# Designing a minibinder for human IFT22

An isoleucine on a strand of human intraflagellar transport protein 22 homolog (IFT22) offers a binder both a backbone to pair with and a hydrophobic side chain to cover. Here, a 90-residue minibinder is modelled against that site. All structures and outcomes below come from computation, not measurement.

Target sequence: MLKAKILFVGPCESGKTVLANFLTESSDITEYSPTQGVRILEFENPHVTSNNKGTGCEFELWDCGGDAKFESCWPALMKDAHGVVIVFNADIPSHRKEMEMWYSCFVQQPSLQDTQCMLIAHHKPGSGDDKGSLSLSPPLNKLKLVHSNLEDDPEEIRMEFIKYLKSIINSMSESRDREEMSIMT

Starting binder: QPPKLKKFRATFPSGDSFEVTMNLNRPIATLGFVIEDSDGKAYFVLVRLRLEGDDDDATLTVEKVYRALNDDGSGDFEEVDIDLDIERLQ

Predicted starting complex, target first:
Amino acid sequence: MLKAKILFVGPCESGKTVLANFLTESSDITEYSPTQGVRILEFENPHVTSNNKGTGCEFELWDCGGDAKFESCWPALMKDAHGVVIVFNADIPSHRKEMEMWYSCFVQQPSLQDTQCMLIAHHKPGSGDDKGSLSLSPPLNKLKLVHSNLEDDPEEIRMEFIKYLKSIINSMSESRDREEMSIMT
Amino acid sequence: QPPKLKKFRATFPSGDSFEVTMNLNRPIATLGFVIEDSDGKAYFVLVRLRLEGDDDDATLTVEKVYRALNDDGSGDFEEVDIDLDIERLQ
Repeated sequence: MLKAKILFVGPCESGKTVLANFLTESSDITEYSPTQGVRILEFENPHVTSNNKGTGCEFELWDCGGDAKFESCWPALMKDAHGVVIVFNADIPSHRKEMEMWYSCFVQQPSLQDTQCMLIAHHKPGSGDDKGSLSLSPPLNKLKLVHSNLEDDPEEIRMEFIKYLKSIINSMSESRDREEMSIMT
Repeated sequence: QPPKLKKFRATFPSGDSFEVTMNLNRPIATLGFVIEDSDGKAYFVLVRLRLEGDDDDATLTVEKVYRALNDDGSGDFEEVDIDLDIERLQ
């Protein structure tokens, strides 16, 4: 019954598309290096259900291209979004500098809560694992930051993504239950 | 057995195009694009694609096209009748 819209955004070459395929268990539509637009992945996760209704939860993951030529569609992407995941490559300095813009455009300006946002620091195969040295400037340092390394520990990001999805669904379920109770009164 | 991938190019009336690779095990894809009309006004468009057939003669069809009404702030999509030209590449 509940259907949640989750955006995947971030700089070009962050690995968003590979990560989106992994987290949604999707067969690849394409192995295209930069995403040329938006790709919508519909999925369910058996570990995420509506506790009060016993009904399954449906998700749309919007895998959004990071190229500036798509800036004109960003307001439409954010319309009715329940969550935003910002993916960047931890080993690319320009990605870290861009994070303030991504947060401003997709979290602050649309007035999303910080709890609706998750950051993923993606690590490419063969790079050093230096998780303890990564530091983001305020206000980004207050957001949930998760590391992703599909070569070394793919299940870590999968488990963190499930937790994130549960958090989104719980927030939506609480709002729906409040509306139902107000009708009864 | 490895997935049998099919590659297509789709072209909007505007001349904008995209390439998509699909397989018959996951025959539905929804893709979004910014396109411009003849007046230069930009629209956000969603294209729902369906792949049918078998590995030897698969065809890609445009099932539905939606356009976002970005200027009114509604966030709604309307179905529109836009014909895309489909060309098989692989």

The binder's third strand runs alongside the target strand, with backbone hydrogen bonds from binder T30 to target I40 and from binder G32 to target V38. On the binder's fourth strand, F44 and L46 cover hydrophobic surface, while R48 forms a salt bridge with target E42. Each variant is built on the current lead, initially this starting design.

1. How would a binder carrying R26E and T30L fare against the current lead? Result: likely better, and both substitutions carry forward. In a binder loop, R26 hydrogen-bonds to target S26 and the backbone of target E42. Glutamate instead bonds to target S27 and forms a salt bridge with target R39. On the third strand, leucine keeps threonine's backbone bond and packing with target I40. Charge pairing and a more hydrophobic side chain could both help, but their effects are not separated.

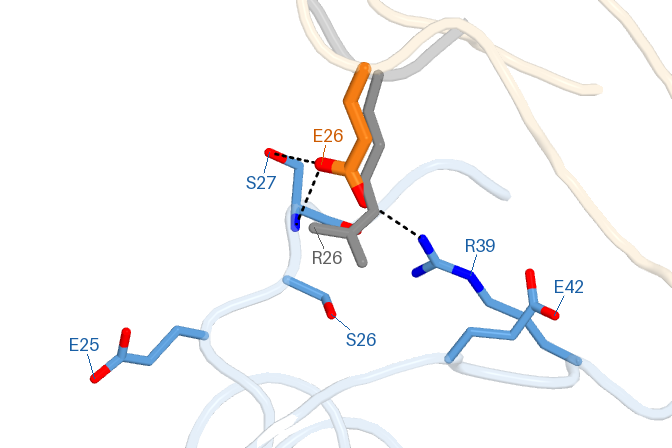
R26E near target S26, S27, R39 and E42, with the old side chain gray, the new one orange and target residues blue. The close-ups each come from a single predicted structure, whose polar contacts are dashed; the text goes by what most predictions agree on, which may be fewer bonds.

2. Does A29V make this a better binder? Result: no, it is predicted to be far worse, and alanine stays. On the third strand, binder A29 only grazes target I29. Valine rests against target T30, the binder shifts, and its E26 loses the salt bridge to target R39 and a hydrogen bond to target S27. The branched side chain may be too bulky for the original arrangement.

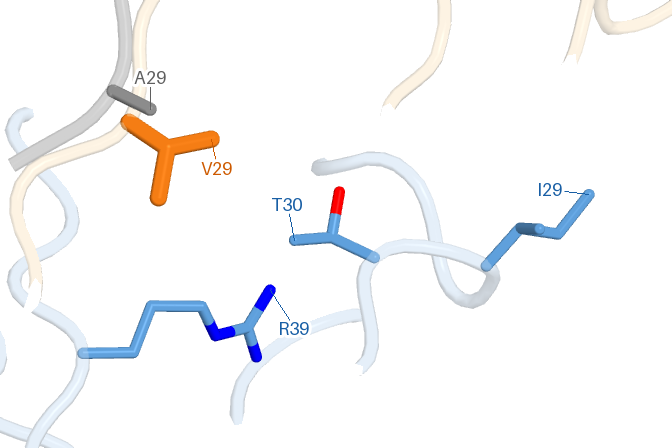
A29V beside target I29, T30 and R39.

3. Is L31R beneficial, detrimental or neutral? Result: detrimental in the prediction, so it is dropped. Binder L31, also on the third strand, lies against target I29 and R39. Arginine trades this packing for a salt bridge with target D28, while binder E26 loses its bridge to target R39 and binder L30 its backbone bond to target I40. The new charge pair apparently cannot repay those losses.

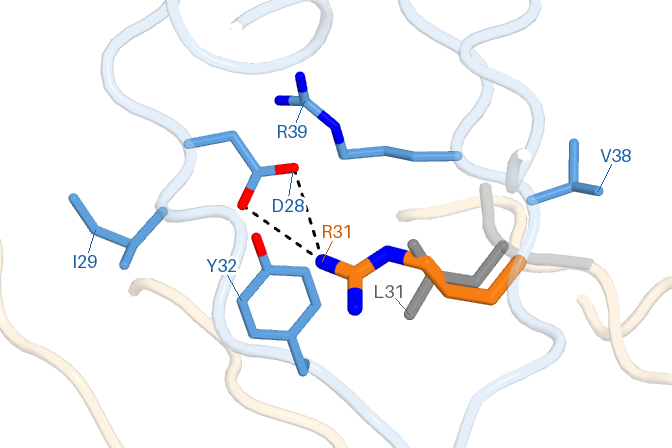
L31R among target D28, I29, Y32, V38 and R39.

4. For someone weighing an order, does the L31F variant bind better or worse than the current lead? Result: modelled binding is far worse, and leucine stays. Phenylalanine is hydrophobic too, yet the binder can no longer be placed reliably. A rigid ring may not fit where leucine meets target I29 and R39, though there are no dependable new contacts to confirm this.

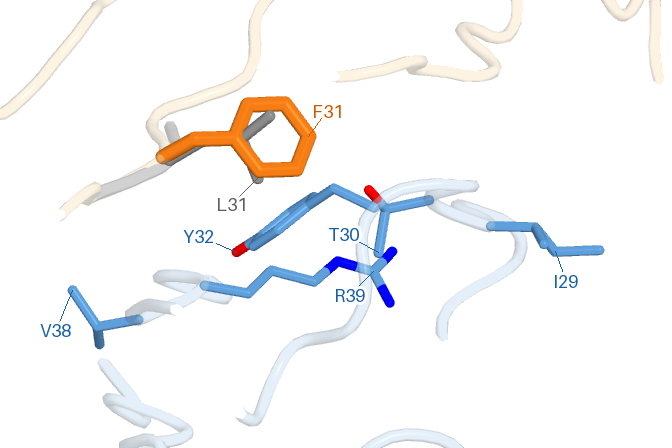
L31F with target I29, T30, Y32, V38 and R39.

5. True or false: S74W boosts affinity for the target? Result: true, predicted affinity rises slightly, and this becomes the current lead. In a binder loop, S74 hardly reaches target K79. Tryptophan spreads over the target's helical S72, C73 and A76 and hydrogen-bonds to the backbone of target S72. Binder F77 loses its contact with target A76, so the ring partly replaces existing packing, which may be why the gain is small.

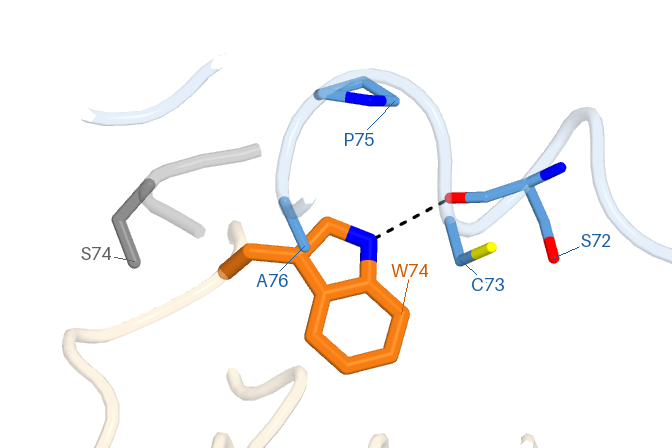
S74W beside target S72, C73, P75 and A76.

6. Are L30F and G75Q together predicted to strengthen or weaken binding? Result: predicted to strengthen it, and both are kept. Binder F30 preserves leucine's backbone bond and packing with target I40 and extends to target E42. Binder Q75, like the loop glycine it replaces, only brushes target K79, though neighbouring binder W74 gains contact with target P75. The broader ring is a plausible contributor, but the pair shares the credit.

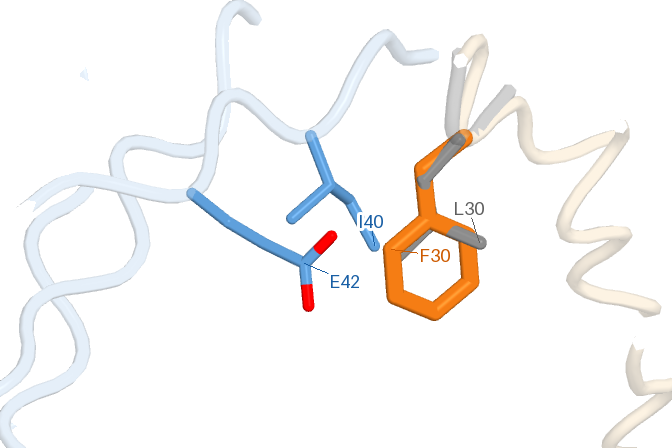
L30F next to target I40 and E42.

7. With E19H and F30W, how would the binder compare with the current lead? Result: likely worse, so neither stays. On the second strand, binder E19 skims target E31 and S33, whereas histidine pairs backbones with target S33. Binder W30 still holds target I40 but loses phenylalanine's contact with target E42, and binder L46 parts from target W62. Tryptophan may be oversized here, although histidine could also be responsible.

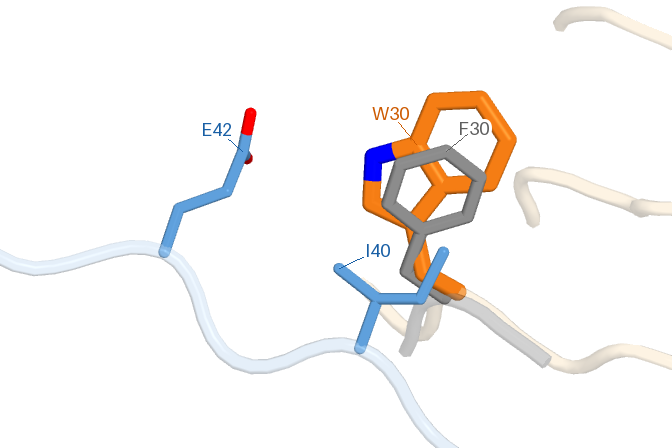
F30W next to target I40 and E42.

8. Do F18Q and L31Y improve the binder? Result: no, the computed outcome is far worse, and both are discarded. In the current lead, second-strand F18 has only marginal contact with target S33, while binder L31 leans on target R39. The variant yields no trustworthy binding arrangement. That echoes L31F and suggests rings suit position 31 poorly, but losing F18 might also disturb the binder's fold.

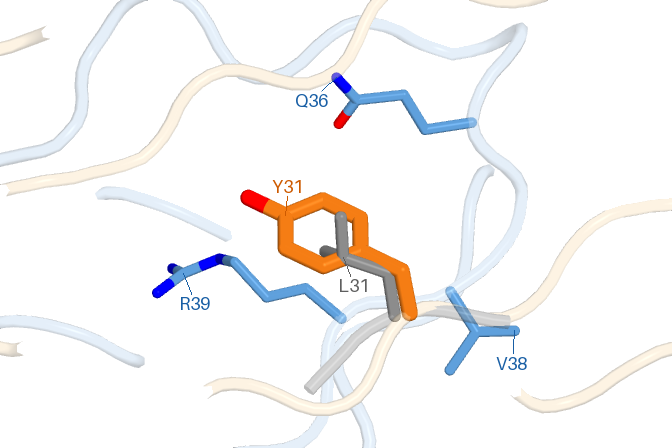
L31Y with target Q36, V38 and R39.

9. Which label fits V34Q with W74Y: beneficial, detrimental or neutral? Result: neutral by prediction, so the current lead stands. On the third strand, glutamine keeps valine's contact with target C73, adds target F70 and hydrogen-bonds to target S72. Tyrosine gives up tryptophan's hold on target S72, C73, P75 and A76, settling against target M78 and K79. Binder F30 also loses target E42, so gains and losses may cancel.

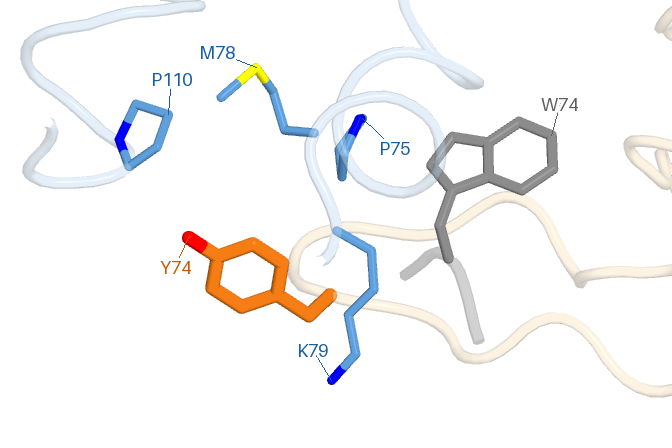
W74Y near target P75, M78, K79 and P110, with the old binder laid onto the new pose.

10. Would the F30T variant bind better or worse than the current lead? Result: worse; expected binding drops, and phenylalanine stays. Threonine retains the backbone bond and packing with target I40 but no longer covers target E42. The binder moves, and its E26 loses a hydrogen bond to target S27. This lone substitution suggests that the ring's reach helps seat the binder.

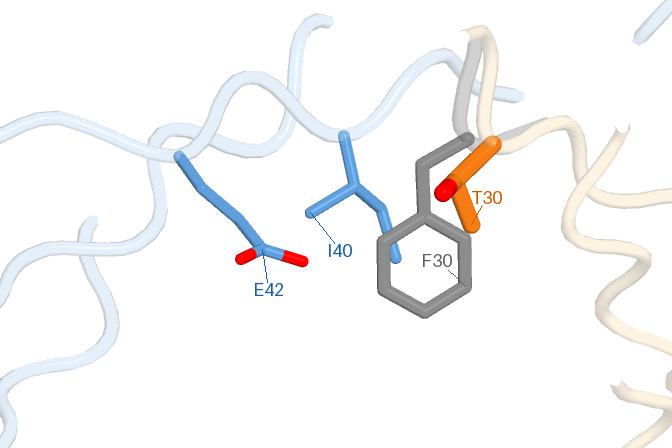
F30T next to target I40 and E42.

11. True or false: G32N raises affinity? Result: false; predicted affinity falls sharply, and glycine is retained. Binder G32 pairs its backbone with target V38, and with asparagine there the complex has no reliable placement. Glycine's lack of a side chain probably lets the strands approach closely.

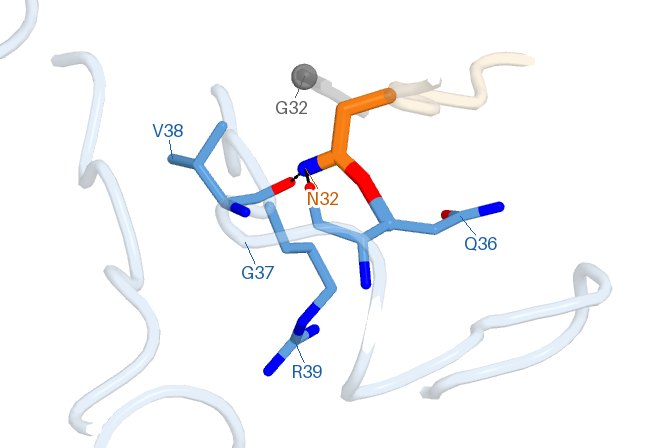
G32N alongside target Q36, G37, V38 and R39.

12. Is T21Y expected to strengthen or weaken binding? Result: expected to strengthen it, and the variant becomes the current lead. On the second strand, binder T21 makes only glancing contact with target I29, T30 and E31. Tyrosine lies against target E31 and hydrogen-bonds to it, while its backbone pairs with target I29. A ring with a polar tip seems well suited to this loop, offering both packing surface and hydrogen bonding.

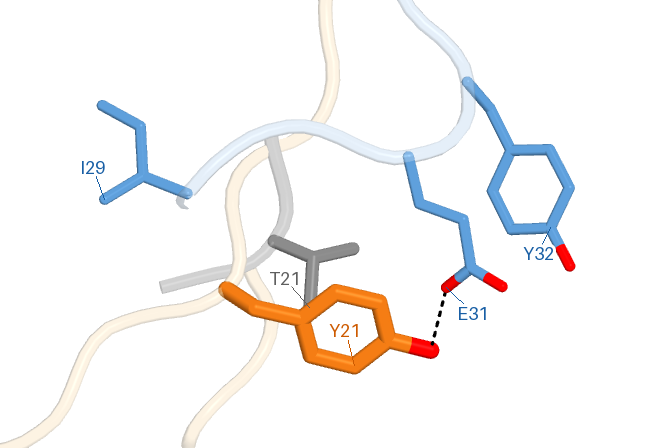
T21Y beside target I29, E31 and Y32.

13. How would I28R with F30L fare relative to the current lead? Result: likely worse, and neither carries forward. Binder position 28, on the third strand, stays peripheral, swapping a faint contact with target E42 for one with target I29. Binder L30 holds target I40 but gives up target E42, and binder Y21 loses its hydrogen bonds to target I29 and E31. These losses probably matter, though either substitution could cause them.

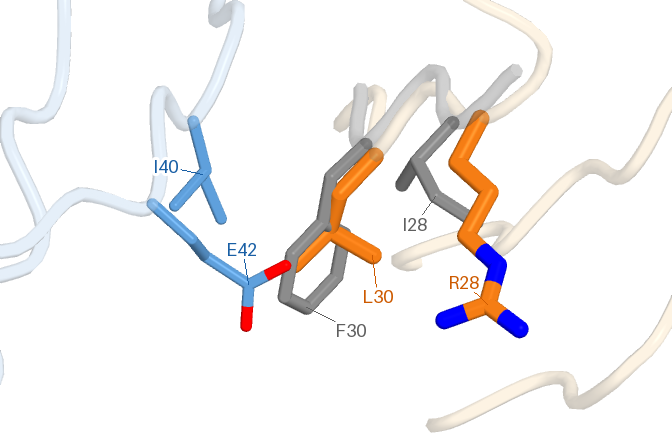
F30L and I28R with target I40 and E42.

14. Do E26Q and F33H make a better binder? Result: no, the prediction is for a far worse one, and the current lead is unchanged. Binder E26 nestles against target S26 and hydrogen-bonds to target S27, while third-strand F33 rests on target Q36. The variant removes a negative charge and introduces a more polar ring. Its position on the target is too uncertain for contacts to explain the drop.

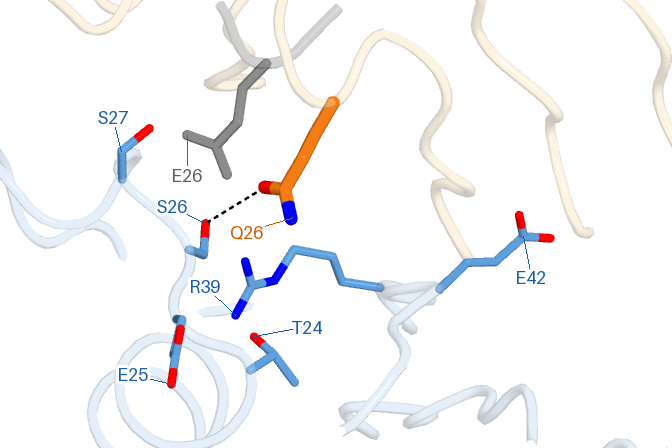
E26Q near target E25, S26, S27, R39 and E42.

The best design overall is variant 12, carrying T21Y, R26E, T30F, S74W and G75Q relative to the start. It is predicted to bind far better than the starting design, and its interface is modelled with confidence.

Final binder: QPPKLKKFRATFPSGDSFEVYMNLNEPIAFLGFVIEDSDGKAYFVLVRLRLEGDDDDATLTVEKVYRALNDDGWQDFEEVDIDLDIERLQ

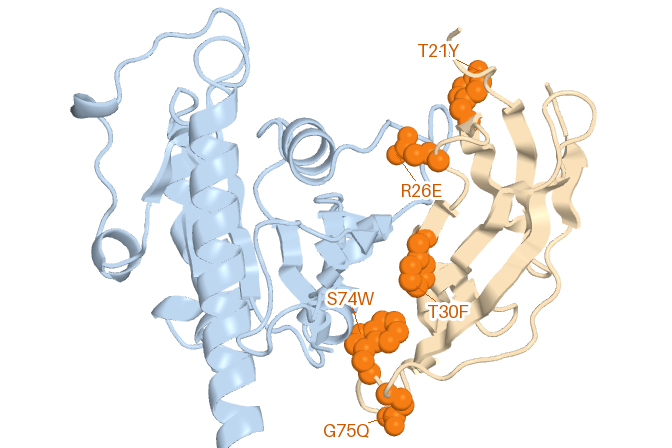
The final complex, with the target pale blue, the binder pale orange and side chains that differ from the start as orange spheres.

The predictions favor a binder strand paired with target V38 and I40, carrying phenylalanine at position 30, leucine at 31 and glycine at 32. Around it, binder V34, F44 and L46 cover hydrophobic surface, and binder R48 and D76 form salt bridges with target E42 and K79, although none of these is tested alone.

At the edges, the predictions favor binder Y21 against the target loop around E31 and, slightly, binder W74 over target S72, C73, P75 and A76. Binder E26 supplies hydrogen bonds to target S27, but its effect is never isolated, and its early salt bridge is absent from the final complex. The clearest things to avoid lie on the binder's paired strand: valine at 29, threonine at 30, arginine or an aromatic ring at 31, and asparagine at 32. In these models, large rings help at binder positions 21, 30 and 74, while 29, 31 and 32 do best with their original, smaller residues.